The starting design was a nanobody (VHH) modelled against a four helix bundle protein from Acidobacteriota.

Target sequence: MAGKDMQDFRNLQVWQKAHELVLVVYDLTQDFPKEELFGLRHSLRRTCVDIPAYIAEGSGKASDSEFSRCIGSALGLANRLEYFVLLAFDLKLLSEPSNTKLSQSIVELKKRLNAFNRSLRT

Starting nanobody: EVQLVESGGGLVQPGGSLTLSCAASGFTISKYGMAWYRQAPGKKRELVAYITKSGLTYYMKSVKGRFTISRDNAKNSVYLQMNSLRAEDTAVYYCAAYRDGSPTIYWGQGTLVTVSS

In silico complex, binder last:
Amino acid sequence: MAGKDMQDFRNLQVWQKAHELVLVVYDLTQDFPKEELFGLRHSLRRTCVDIPAYIAEGSGKASDSEFSRCIGSALGLANRLEYFVLLAFDLKLLSEPSNTKLSQSIVELKKRLNAFNRSLRT
Amino acid sequence: EVQLVESGGGLVQPGGSLTLSCAASGFTISKYGMAWYRQAPGKKRELVAYITKSGLTYYMKSVKGRFTISRDNAKNSVYLQMNSLRAEDTAVYYCAAYRDGSPTIYWGQGTLVTVSS
Repeated sequence: MAGKDMQDFRNLQVWQKAHELVLVVYDLTQDFPKEELFGLRHSLRRTCVDIPAYIAEGSGKASDSEFSRCIGSALGLANRLEYFVLLAFDLKLLSEPSNTKLSQSIVELKKRLNAFNRSLRT
Repeated sequence: EVQLVESGGGLVQPGGSLTLSCAASGFTISKYGMAWYRQAPGKKRELVAYITKSGLTYYMKSVKGRFTISRDNAKNSVYLQMNSLRAEDTAVYYCAAYRDGSPTIYWGQGTLVTVSS
């Protein structure tokens, strides 16, 4: 257990949750109107993809300090994504079930990112 | 005419099971996300479970592990399997059809589920 490769991003629960969130965002935005292909649909997808990407990048860094900076970037993107979800719902582009799922998933992910980041700063 | 018709509600003892069905007519559910909501007397309507057109599911915390939502696009129907029922599950259950990118939601008339000993 203690010698297991904690830096393989696929084994990190925080990465697994972030990756799952990306799949949900893609599913729930597929029917956005054509006018949003380069607007809010793009913003949602671009932002969510970079969250697990920063976690994966950080897992390859030489130190926990460098990893922690990447996790900070992922947290910033999670906050940005939360705003875009709020906006999509207020503009009637997301239904209530979709907004509920995304909002709850983002809050849970932020909690996991914060806890993981604290573990890096021992 | 667009309709969602729920069925399968009734009286059941705590710990029991029910299967709710929702048959759609006037449209095809294949292009819609489908959801079950419930409303107990004096309470706000709440989302219980939903299933996207691609099959991804979501459940409210108090029903996760006990309820299973499913869809059968060929029969134009959605189902809610409810196991290990509790008194707090007593409510009128509504089927809804929604589509992201549109504000339109279709609602059924509801079916009553009563969990009582």

All structures and effects on binding described here were computed, not measured. Residues are numbered sequentially along each chain, not by an antibody scheme.

The binder's CDR2 lay across two helical stretches of the target, touching V24, D27 and Q30 on one and P97, T100, K101 and Q104 on the other, and formed a salt bridge with target D31. CDR3 followed the target loop from K92 to S95 into the next helix. Binder framework residues Y37 and L47 met that helix at E96, P97 and T100. Each step altered the best design so far, called the reference, and was judged against it.

## Step 1: P103Q

Binder P103, in CDR3, rested against target K92. The binder carrying P103Q was predicted to outperform the starting design and became the reference. Glutamine still touched K92, while binder R99 gained a salt bridge with target D31. The local contact alone did not explain the gain.

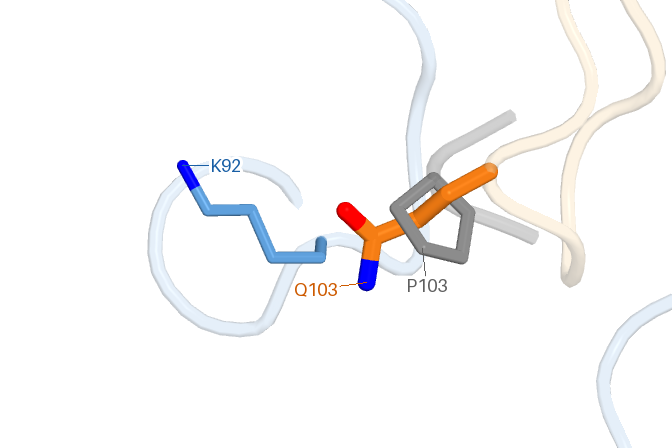
P103Q beside target K92, with the old side chain gray, the new one orange and the target blue. Dashes in these pictures mark polar contacts in a single prediction; the discussion ignores those that don't recur across predictions.

## Step 2: Y98L

Binder Y98, in CDR3, lay against target S95 and P97. With Y98L, the complex was expected to be about as stable as before, so tyrosine stayed. Leucine reached only P97, suggesting that nonpolar contact with the proline ring supplied much of this position's value.

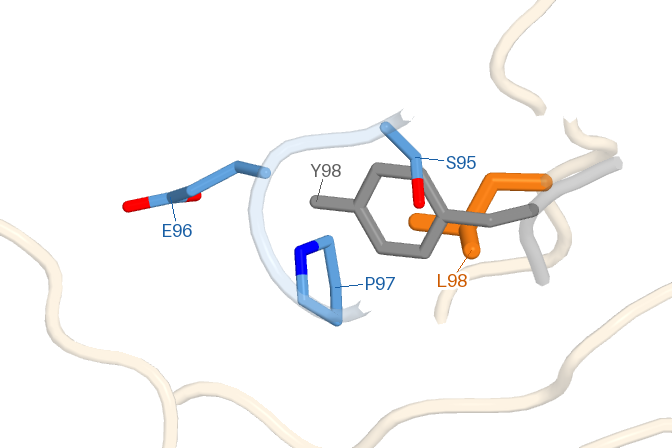
Y98L with target S95, E96 and P97.

## Step 3: D100A

Binder D100, in CDR3, hydrogen-bonded to target S95 and S98 and to the S95 backbone. Modelled binding deteriorated with D100A, which was dropped. Alanine, unable to make those bonds, touched target D31, as did binder K53. Binder R99 lost its salt bridge, and binder G101 its backbone hydrogen bond with target L93. The aspartate probably helped position the surrounding loop.

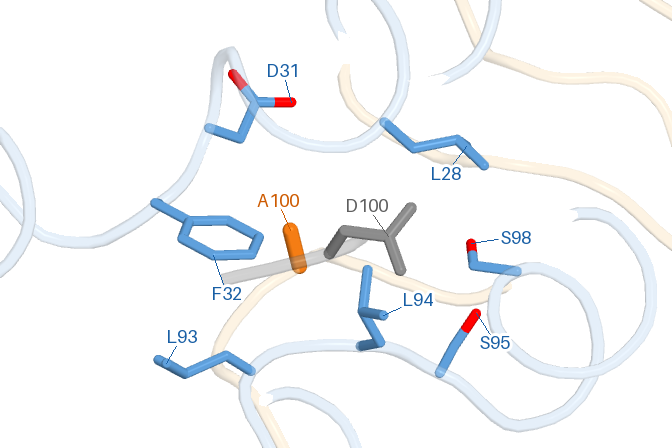
D100A with target D31, L93, S95 and S98.

## Step 4: D100S

Serine next replaced binder D100, the partner of target S95 and S98. On this prediction, D100S made binding weaker, and aspartate remained. Serine touched target D31 and bonded to the backbone of target L28, while binder R99 lost its salt bridge. Added hydrogen bonds from binder Y58 to target Q104 and binder Q103 to the target L94 backbone apparently could not compensate for the missing carboxylate.

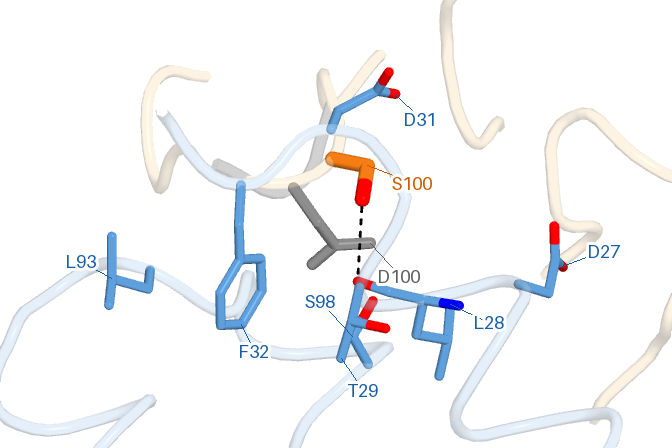
D100S with target L28, D31 and S98.

## Step 5: Y98F

Y98F removed the hydroxyl from the binder ring lying on target S95 and P97. This binder surpassed the reference in predicted binding, making P103Q+Y98F the new reference. Phenylalanine kept both contacts. It may have avoided the cost of partly burying a polar group, although the contacts themselves revealed no cause.

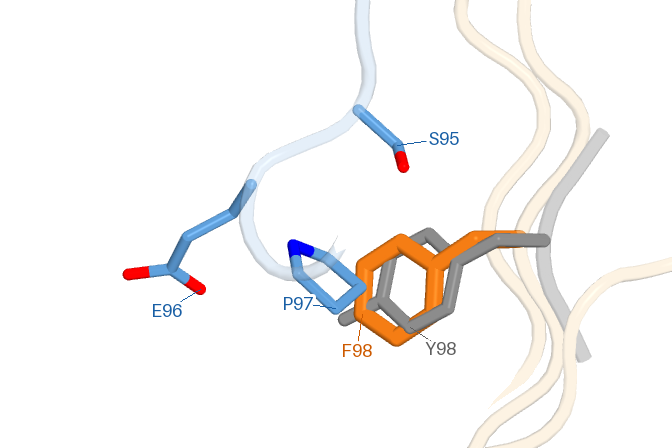
Y98F with target S95, E96 and P97.

## Step 6: D100S

D100S was repeated on the new reference, where binder D100 still bonded to target S95 and S98. The resulting complex was expected to be far less stable and was set aside. Serine touched target D31 and bonded to the target L93 backbone, while binder Y50 lost its packing against target S98. Again, a short, neutral side chain seemed unable to replace the carboxylate.

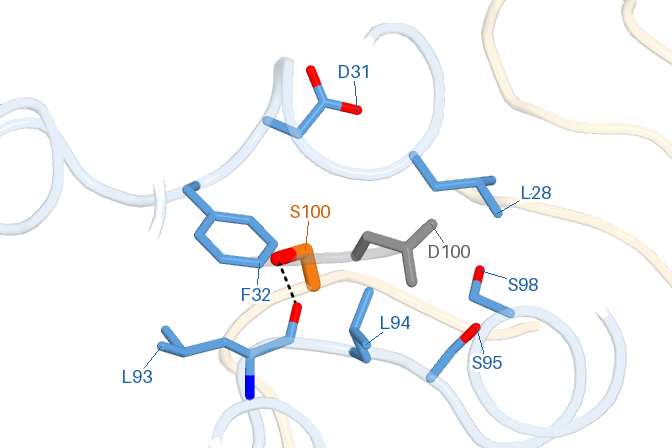
D100S with target D31, L93, S95 and S98.

## Step 7: T52M

Binder T52, in CDR2, hydrogen-bonded to target D27 and touched target L28. Computed binding held steady with T52M, leaving the reference unchanged. Methionine lay against target V24, D27 and L28, and the backbone of binder S54 gained a bond to D27. These additions plausibly offset the loss of threonine's hydrogen bond.

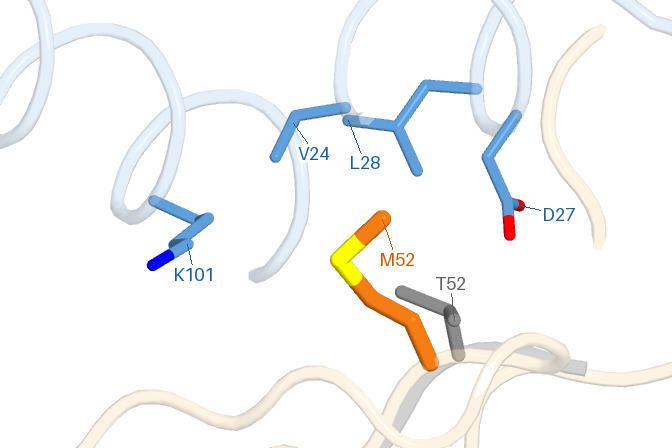
T52M with target V24, D27 and L28.

## Step 8: Q103N

Q103N shortened the binder side chain resting on target K92. The prediction showed little difference in binding, so glutamine stayed. Asparagine only grazed K92, suggesting that close packing there contributed little.

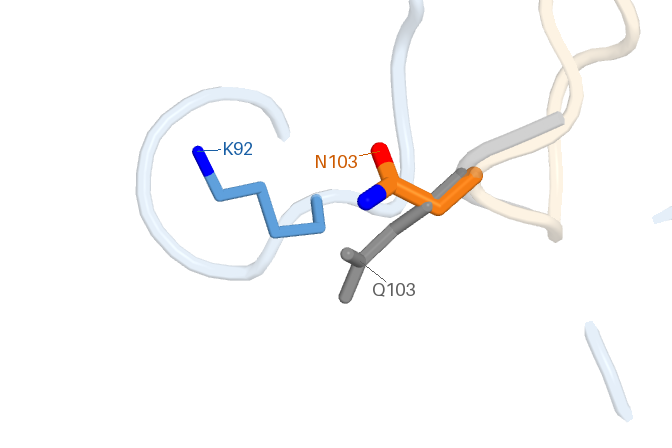
Q103N beside target K92.

## Step 9: T52Y

T52Y placed an aromatic ring where binder T52 met target D27 and L28. This binder was predicted to underperform the reference by a wide margin and was discarded. Tyrosine touched L28 but made no bond to D27. Binder Y50 also lost its contacts with target S98, and binder K53 its hydrogen bond to target Q30. The rigid ring probably disturbed its neighbours in a space that flexible methionine could fit.

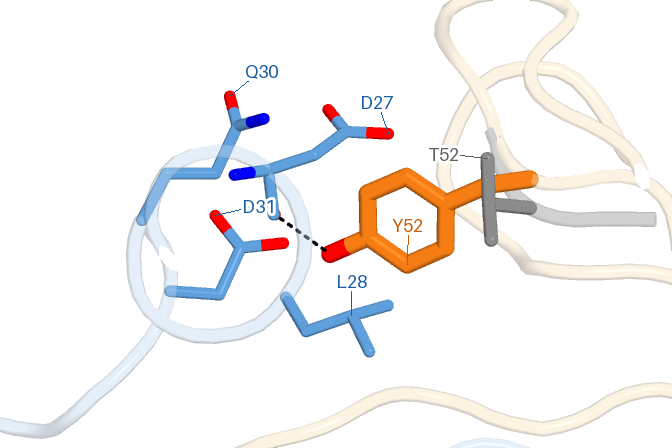
T52Y with target D27, L28 and Q30.

## Step 10: L56F

Binder L56, in CDR2, sat against target V24 and D27. Once the binder acquired L56F, the modelled complex was far more stable, and P103Q+Y98F+L56F became the reference. Phenylalanine covered target E20, L23 and V24. Target D27 gained a salt bridge and, through its backbone, a hydrogen bond with binder K53, plus a bond with the backbone of binder S54. K53 gave up its bond to target Q30. The broad ring likely suited the helix's nonpolar patch and let neighbouring polar groups settle around D27.

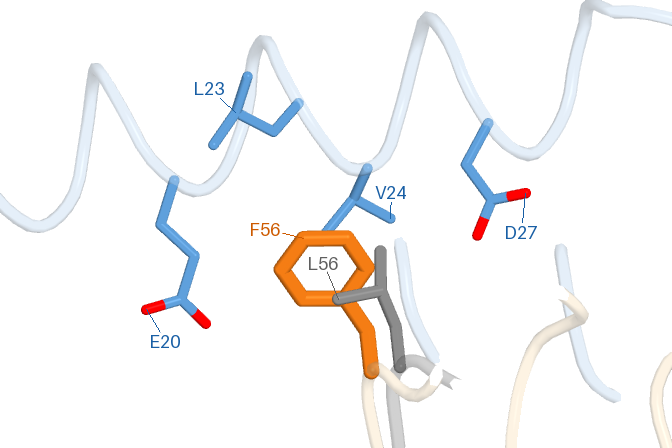
L56F with target E20, L23, V24 and D27.

## Step 11: F56T

F56T exchanged the binder ring covering target E20, L23 and V24 for a small, polar side chain. Predicted binding declined, and phenylalanine was retained. Threonine reached only V24. Binder K53 traded its bonds with target D27 for one with target Q30, and binder S54 no longer packed against D27. Threonine was probably too short to span the patch.

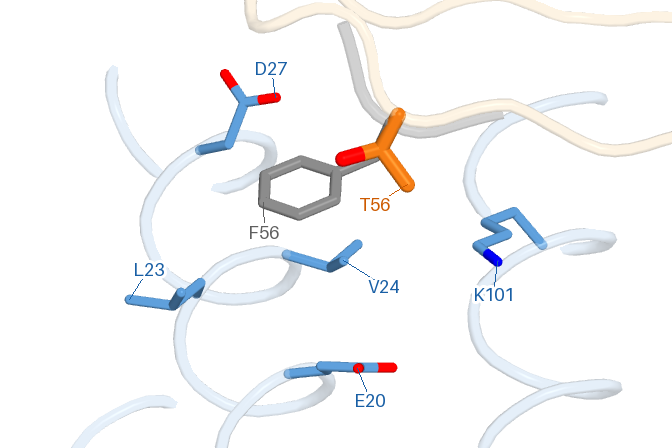
F56T with target E20, L23, V24 and D27.

## Step 12: F56K

F56K introduced a positive charge where binder F56 met target E20, L23 and V24. On this prediction, binding became much weaker, and the reference stood. Lysine touched L23 and V24 but formed no salt bridge with E20. Binder K53 and the binder S54 backbone lost their bonds to target D27, although binder Y58 gained one to target Q104. An unpaired charge on a nonpolar surface was probably costly.

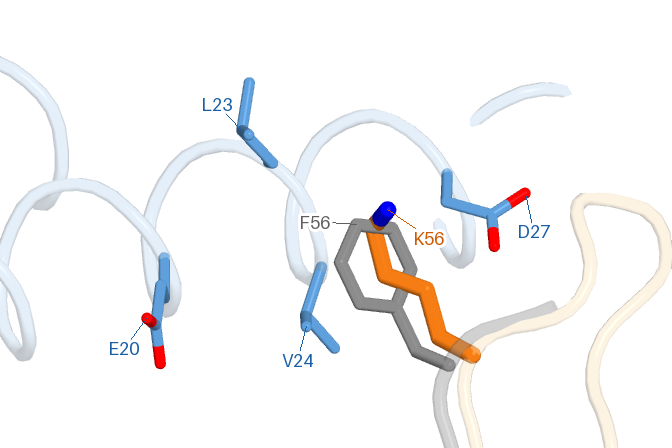
F56K with target E20, L23, V24 and D27.

## Step 13: G101V

Binder G101, in CDR3, shared a backbone-to-backbone hydrogen bond with target L93. The binder carrying G101V fell short of the reference in computed binding and was not kept. Valine touched target D31, F32 and P33, but the L93 bond disappeared, along with the links from binder K53 to target D27 and binder R99 to D31. New contacts by binder F56, D100 and Q103 did not compensate. Glycine's small size and flexibility likely allowed the two backbones to pair.

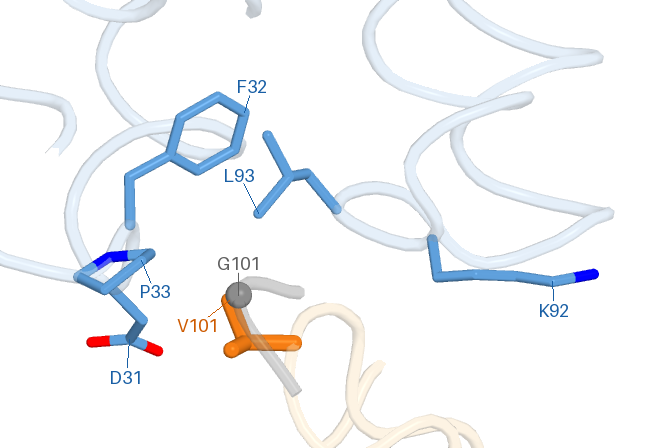
G101V with target D31, F32, P33 and L93.

## Step 14: R99K

Binder R99, in CDR3, formed a salt bridge with target D31. With R99K, the complex was expected to be about equally stable, and arginine stayed. Lysine touched D31 without bridging to it, while binder K53 exchanged its salt bridge with target D27 for a hydrogen bond to target Q30. Neither bridge therefore appeared essential.

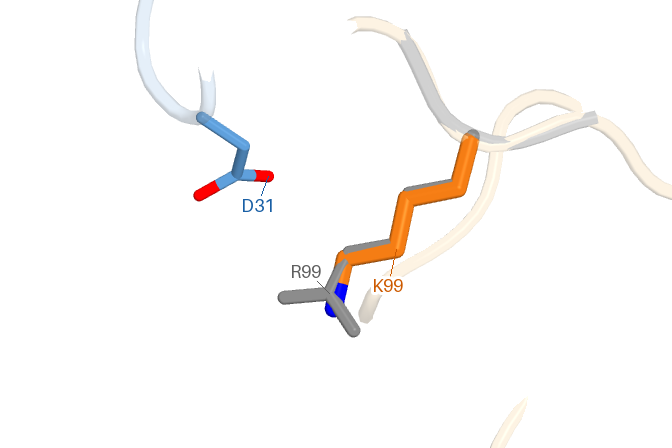
R99K beside target D31.

## Step 15: D100W

D100W put a large aromatic group in place of the binder carboxylate bonded to target S95 and S98. Modelled binding deteriorated sharply, and the substitution was rejected. Tryptophan leaned on target D31 and bonded to neither serine. Binder K53 lost its bonds to target D27, and binder R99 its bridge to D31. As with the smaller replacements, the missing hydrogen bonds were the likely cause, perhaps compounded by bulk.

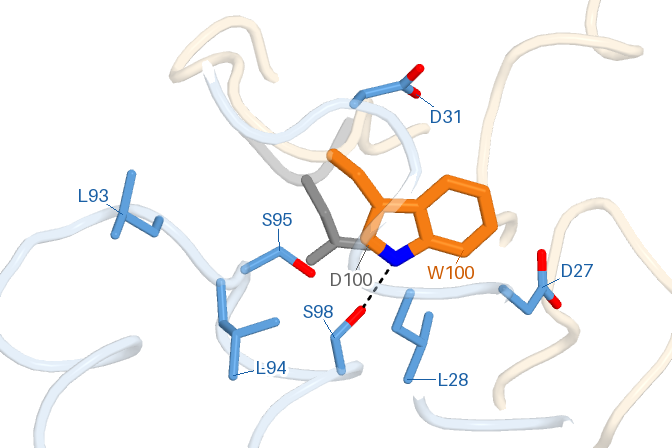
D100W with target D27, D31, S95 and S98.

## Step 16: Q103P

Q103P restored the original proline where binder Q103 touched target K92. On this prediction, binding was essentially no different, and glutamine was kept. Proline made no persistent contact with the target. Glutamine's earlier advantage may thus have depended on the rest of the interface.

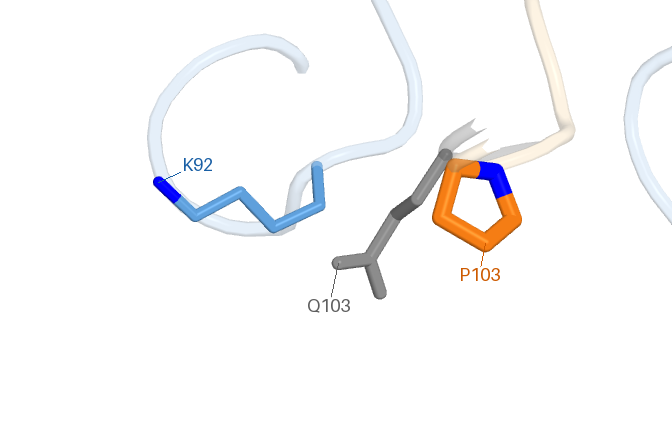
Q103P beside target K92.

## The resulting design

The best design carried L56F+Y98F+P103Q and was predicted to bind far better than the start, with a confidently modelled interface.

Final nanobody: EVQLVESGGGLVQPGGSLTLSCAASGFTISKYGMAWYRQAPGKKRELVAYITKSGFTYYMKSVKGRFTISRDNAKNSVYLQMNSLRAEDTAVYYCAAFRDGSQTIYWGQGTLVTVSS

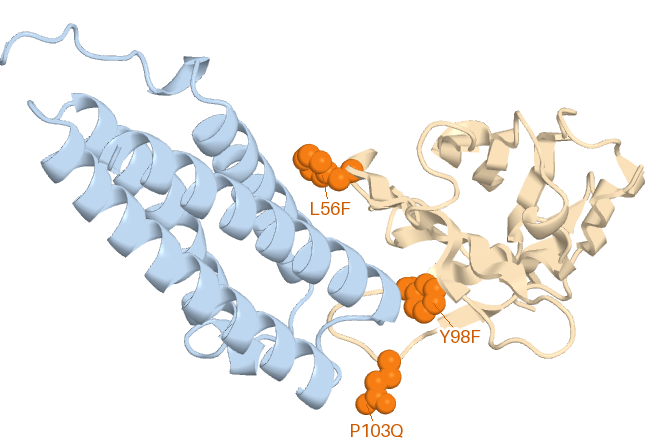
The whole final complex, with the target pale blue, the binder pale orange and the side chains of L56F+Y98F+P103Q as orange spheres.

Against this target, the predictions favored a binder anchored by both CDR2 and CDR3. In CDR2, the largest gain came from phenylalanine at binder position 56, spread over target E20, L23 and V24, with binder T52, K53 and S54 bonding to nearby target D27. In CDR3, they favored aspartate at 100 to hydrogen-bond with target S95 and S98, glycine at 101 to pair with the target L93 backbone, and phenylalanine at 98 against target S95 and P97. Binder Y37, L47, Y50, T57 and Y58 also contacted the target but were never varied.

Binder position 103 tolerated asparagine or proline in the later designs, 99 accepted lysine, and 52 accepted methionine. The predictions argued against tyrosine at 52, a small polar or positively charged residue at 56, a branched side chain at 101, and every tested replacement of the aspartate at 100.